# Mutations at the interface between a minibinder and an LRAT domain-containing protein

The surface covered by the binder, on an LRAT domain-containing protein from Parasitiformes, was formed by several loops and a helix near the C-terminus. Much of it was hydrophobic, with exposed leucine and phenylalanine side chains, but it also included arginines and a glutamate. All structures and binding effects described here were predicted by computation, and none was measured in an experiment.

Target sequence: MPQQQQHSPDAVLRYGLGSFVPACDLRPAPGDLIEIDRTLYAHWALYVGQGNVVHVVGRHEEDIPTDYAYVHLSKLTDVAGCSGVRVNNKEVRAKERNLAPSSAAETLERACAMLDREVEFNFLTRNGEYYATQWKFGVGWSDQVSSTLTAFPPLPRSPG

Starting binder sequence: LEEQIRVARALARAARQLIDQMRDEYEYFRRHGPREEPAKVVVDVFSAFGFPLDLPEPARGRAMRRSIEELRDLEEIYLYYLRLFEEALRALQ

Predicted starting complex, target first:
Amino acid sequence: MPQQQQHSPDAVLRYGLGSFVPACDLRPAPGDLIEIDRTLYAHWALYVGQGNVVHVVGRHEEDIPTDYAYVHLSKLTDVAGCSGVRVNNKEVRAKERNLAPSSAAETLERACAMLDREVEFNFLTRNGEYYATQWKFGVGWSDQVSSTLTAFPPLPRSPG
Amino acid sequence: LEEQIRVARALARAARQLIDQMRDEYEYFRRHGPREEPAKVVVDVFSAFGFPLDLPEPARGRAMRRSIEELRDLEEIYLYYLRLFEEALRALQ
């Protein structure tokens, strides 16, 4: 008898069910994590209502800070620009880590307590995704490393 | 294309930085055993790979080595794409 979970496309992609859309078409709820498609990476933000997000950026709102990273409140449409966006609350990945989401109110409280603070930044570990998951789940992590290693086949390794 | 080069370079740099710091922590671990408080880089890298922090010493050493190897693979991926993007930019000029 065939096992449905082996071949279900939804079981493979459940955590990313929505398509990327223009920011003006997205209808998130406060407490939702927003994934912003930047081609080689995703930028992450927390939706806090009324078109606003909290995220981690450099002094000029750049995704990849060169010197300092800060928690910043921005309009989702400004952050997205031409990039596609979607809600991705990372439910499957959080479940793999045995984590449950906090309430929207608790999530917003954690993020807002950090507004305008300088934070440590590493593009592969303590990045915007890390802080967004810290706000929503109480434990920060980033799937940037694992997603890249999965998305790109290993390059040939010469034994010599 | 110039933005893609900048991003690929930043990603490769971030990987190299983690590799170097983890090698230092692995050498410390080999000589002295685990620190009383794990170094921040070990906490962050283990989190990125989903390794628990309370591994017994043999498994901890293996996890540290595995992390370094995977980060090297990651650095190679980013350097490969950096080279491809640089070649593409030169072809457009």

The 93-residue minibinder met this surface with three helices. Helix 1 lay against target L40, Y41, I64 and the loop containing F123, L124 and T125. Helix 2 formed salt bridges from K40 to target E120 and from D44 to target R126. Helix 3 covered the target helix around V145 and T148, along with F152 and L155 in the loop that followed. Each trial mutated the running best, initially the starting design, and was compared with it.

## Trial 1: A15F

With A15F in helix 1, the design was predicted to bind more weakly, and the mutation was dropped. Alanine had only grazed target L124, whereas phenylalanine rested against both F123 and L124. Helix 3 gained some contacts, but along helix 1, V7, A14 and L18 lost theirs with target I64, L124 and T125, respectively. The large ring may have displaced its own helix.

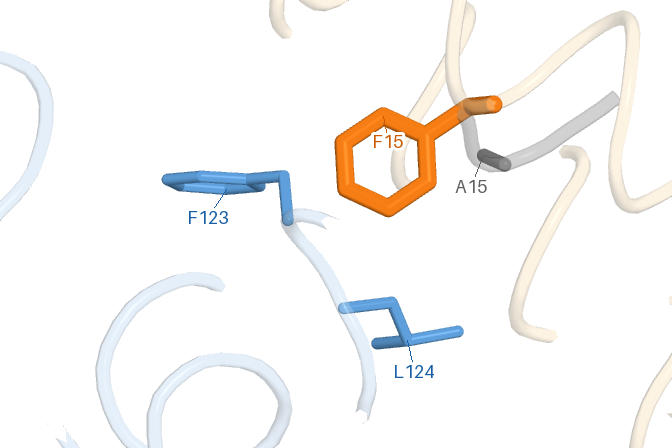
Binder mutation A15F, with the old side chain in gray, the new one in orange, and target F123 and L124 in blue. Each close-up shows one of several predicted models, with close polar atoms joined by dashes; the text counts only contacts that most of the models share.

## Trial 2: V7I

V7I, also in helix 1, was predicted to be tolerated, without an advantage that would carry it forward. Valine had contacted target L40, Y41 and I64, and isoleucine retained Y41 and I64. Both side chains are hydrophobic and β-branched, which probably made them nearly interchangeable here.

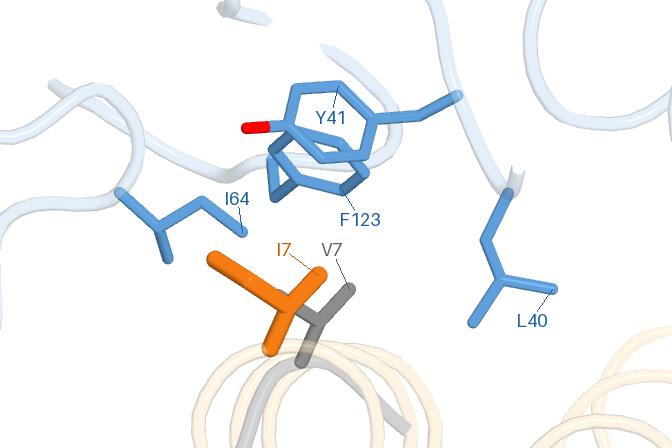
V7I shown with target L40, Y41, I64 and F123.

## Trial 3: D44G

The helix 2 mutation D44G was predicted to be damaging and was discarded. Aspartate had lain against target T125 and R126, pairing its charge with the arginine. Glycine kept only a faint contact with T125, and binder K40 also stopped resting against R126. Loss of the salt bridge was a likely cause, perhaps compounded by glycine's low helix propensity.

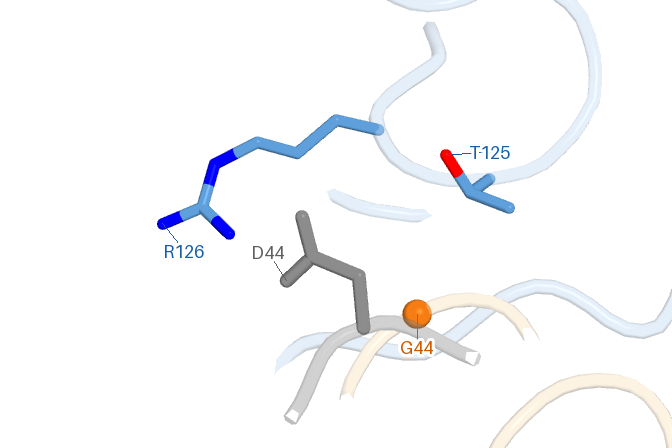
D44G beside target T125 and R126.

## Trial 4: D44L and E70F

Combining D44L in helix 2 with E70F in helix 3 gave a design expected to be a far weaker binder, and neither was kept. Previously, D44 had paired with target R126 and E70 had contacted target L149. The mutant could not be placed reliably on the target, so there were no new contacts to interpret. Leucine cannot form a salt bridge, but the damage could not be apportioned between the two mutations.

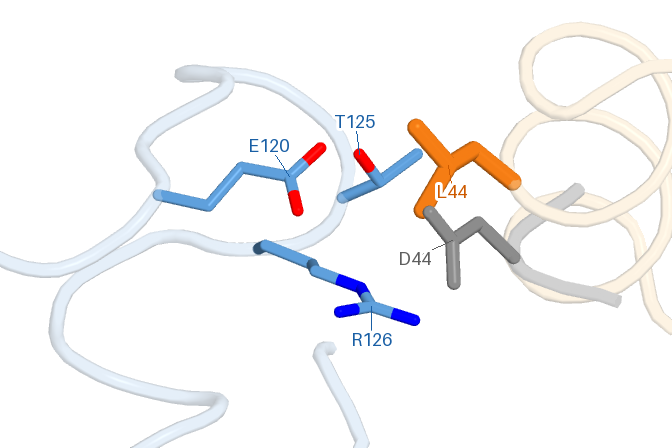
D44L shown with target E120, T125 and R126.

## Trial 5: E76F

E76F in helix 3 was predicted to leave binding about the same, so the starting design remained the running best. The ring settled against target L155, which glutamate had scarcely reached. This added hydrophobic contact apparently contributed little.

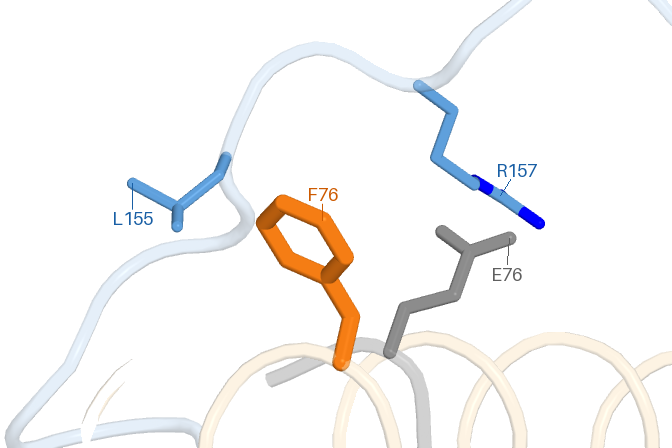
E76F near target L155 and R157.

## Trial 6: F85L

F85L, late in helix 3, was predicted to be tolerated but was not adopted. Phenylalanine had touched target L40, while the smaller leucine made no lasting contact with the target. That interaction therefore seemed dispensable in the starting design.

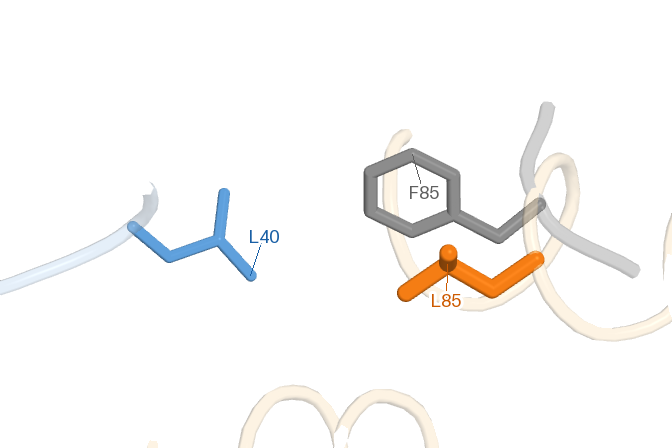
F85L shown with target L40.

## Trial 7: D44L and E76I

The design carrying D44L in helix 2 and E76I in helix 3 was predicted to bind more weakly and was set aside. L44 still lay against target T125 and R126, but the salt bridge was gone, as was the packing of binder K40 against R126. I76 made fuller contact with target L155 than glutamate had. Since a hydrophobic residue at position 76 had been tolerated in trial 5, the lost charge pair was the likelier cause. The milder loss than in trial 4 also suggested that E70F had added to the damage there.

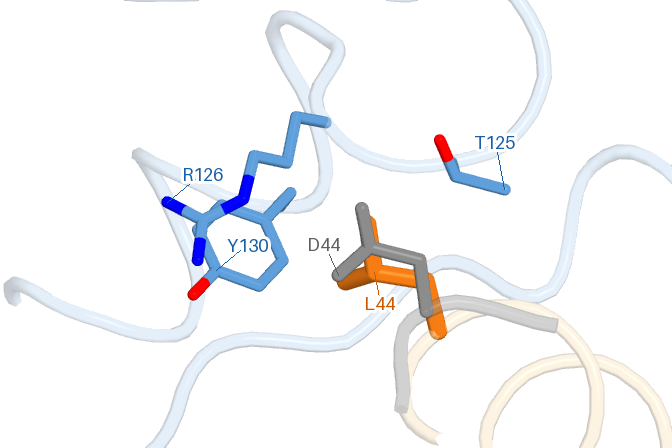
D44L among target T125, R126 and Y130.

## Trial 8: A15E and L18T

Together, A15E and L18T in helix 1 were predicted to be damaging, leaving the running best unchanged. E15 leaned on target L124 more than alanine had, while T18 exchanged leucine's contacts with target L124 and T125 for a hydrogen bond to N122. Some contacts formed elsewhere, but, as in trial 1, binder V7 lost target I64 and binder A14 lost target L124. Crowding at position 15 or reduced hydrophobic cover at position 18 could each have been responsible.

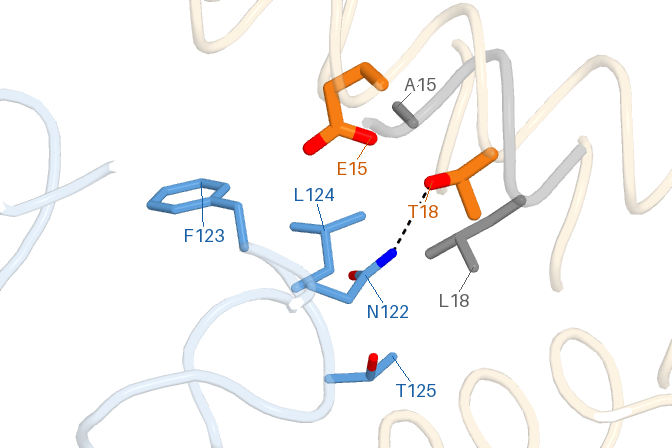
L18T and A15E alongside target N122, F123, L124 and T125.

## Trial 9: A8V

A8V in helix 1 was predicted to be advantageous, and the mutant became the running best. Neither alanine nor valine held a consistent contact with the target, so direct packing did not explain the gain. Elsewhere, binder Q4 came against target L40, and the backbone of binder A14 formed a hydrogen bond to target N122. Valine may have acted indirectly by adjusting how the helix sat.

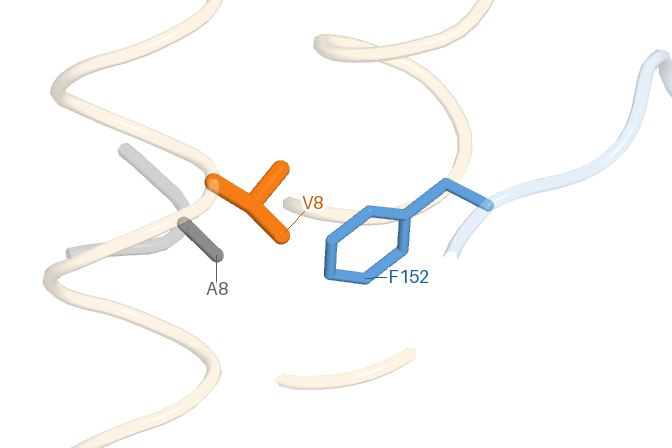
A8V shown with target F152.

## Trial 10: V8A and E76A

Pairing the helix 1 reversion V8A with E76A in helix 3 produced what was expected to be a weaker binder, so V8 and E76 stayed. Neither had steadily engaged the target, and the alanines only brushed target L40 and L155, respectively. Although other contacts appeared, those gained in trial 9 vanished, along with that between binder V7 and target L40. This was consistent with undoing the benefit of valine, though E76A may have contributed.

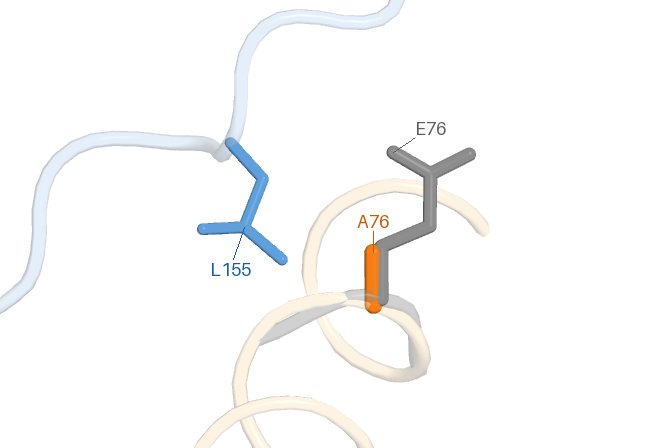
E76A near target L155, with the old binder superimposed on the new pose.

## Trial 11: L11F

With L11F in helix 1, the design was predicted to bind more tightly, and this mutation joined A8V in the running best. Leucine had contacted only target F123. Phenylalanine kept that contact and also reached L124 and Q144, spanning the target's loop and helix. The broader aromatic side chain probably filled space that leucine had left open.

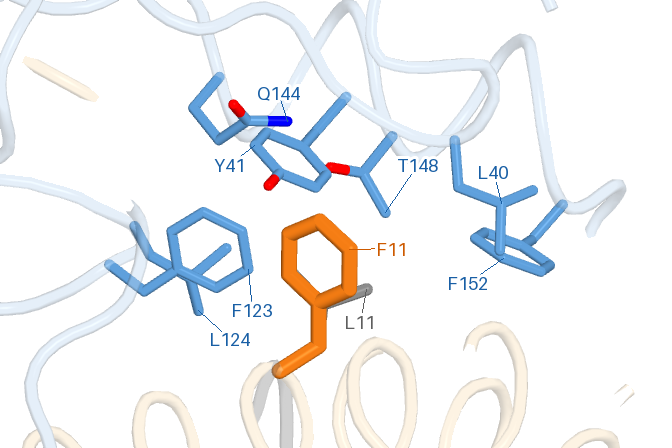
L11F among target L40, Y41, F123, L124, Q144, T148 and F152.

## Trial 12: S47D and I77T

S47D in helix 2 and I77T in helix 3 were jointly predicted to be advantageous, and both were carried forward. Serine had been hydrogen-bonded to target R97, and aspartate formed a salt bridge with it instead. At position 77, threonine retained isoleucine's contact with target F152 but gave up L155. The new charge pair was the more obvious explanation, although neither mutation was tested alone.

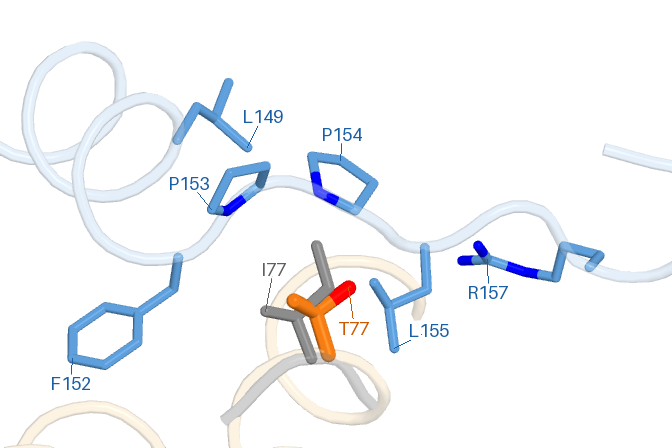
I77T shown with target L149, F152, P153, P154, L155 and R157.

## Trial 13: V8A

Made on its own, the helix 1 reversion V8A was predicted to be tolerated, though the running best kept valine. By this stage V8 contacted target F152. Alanine did so too, and binder V7 and Y78 gained contacts with the same ring. The contrast with trial 9 suggested that the value of valine depended on the rest of the interface, which now included F11, D47 and T77.

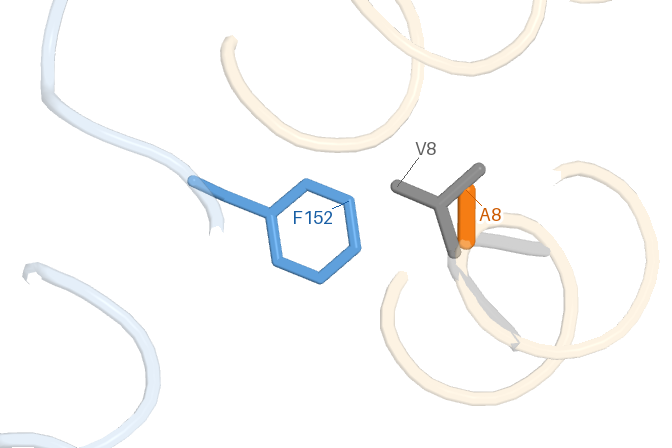
V8A beside target F152.

## Trial 14: D44E and Y81M

The variant with D44E in helix 2 and Y81M in helix 3 was expected to be a weaker binder and was not retained. E44 preserved the salt bridge to target R126, but the neighboring one between binder K40 and target E120 broke. M81 still touched target F152, yet lacked tyrosine's hydrogen bond to the backbone of P153. The longer acid may have disturbed the charge network, the missing hydroxyl may have mattered, or both.

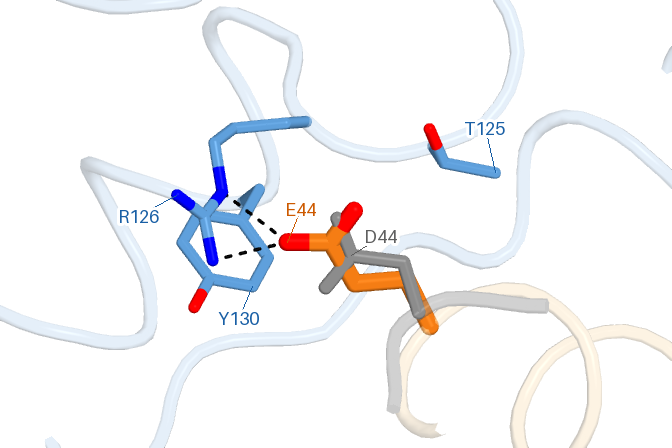
D44E next to target T125, R126 and Y130.

## Trial 15: E76M

The helix 3 mutant E76M was predicted to bind about as tightly as the running best and did not replace it. Glutamate had by now formed a salt bridge with target R157, whereas methionine found no stable partner. Unlike the pair at position 44, this one appeared to add little.

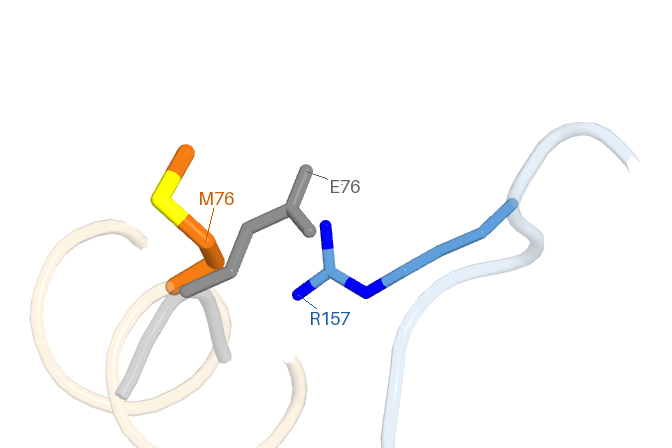
E76M shown with target R157.

## Trial 16: R23E

The charge reversal R23E in helix 1 was predicted to be tolerated and was not taken forward. Neither side chain maintained contact with the target, which probably accounted for the lack of effect.

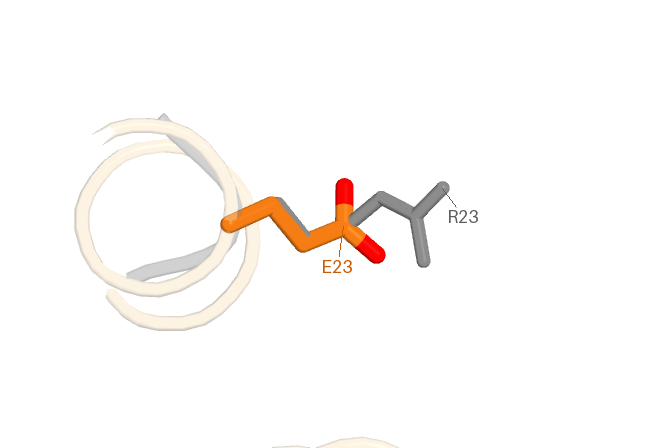
R23E, with no target residue close enough to be drawn.

## The design with A8V, L11F, S47D and I77T

The overall best design was the one produced in trial 12. It was predicted to bind far more tightly than the starting design, and its interface was modelled with confidence.

Final binder sequence: LEEQIRVVRAFARAARQLIDQMRDEYEYFRRHGPREEPAKVVVDVFDAFGFPLDLPEPARGRAMRRSIEELRDLEETYLYYLRLFEEALRALQ

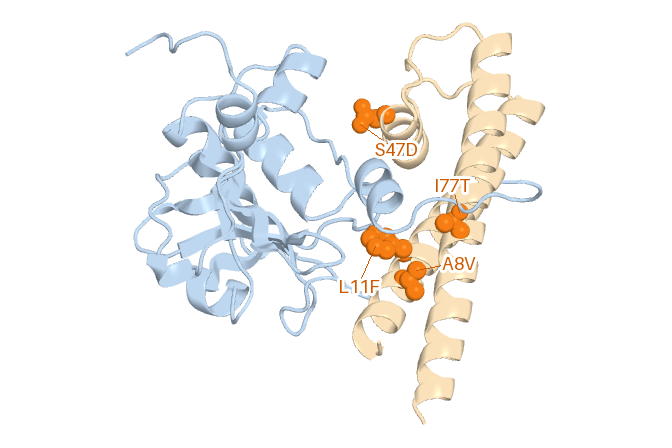
The whole final complex, with the target in pale blue, the binder in pale orange, and the side chains changed by A8V, L11F, S47D and I77T as orange spheres.

## What the predictions favored for this target

On binder helix 1, the predictions favored an aromatic residue at position 11, where phenylalanine ultimately touched target F123, L124, Q144, T148 and F152. Valine or isoleucine served at position 7, while valine at position 8 helped early and later became optional. Alanine at position 15 and leucine at position 18 suited the target loop around L124, although L18 was never changed alone.

On helix 2, they favored charges complementary to the target: D44 opposite R126, K40 opposite E120 and, on the evidence of a double mutant, D47 opposite R97. On helix 3, L74 and Y78 covered the target helix but went untested, while T77 and Y81 met target F152, the tyrosine also hydrogen-bonding to the target backbone. Binder positions 23, 76 and 85 accepted the single substitutions tried.

The predictions argued against bulk at position 15 and against removing the negative charge at position 44. D44E, E70F, L18T and Y81M also warranted caution, though each appeared only as half of a pair predicted to weaken binding.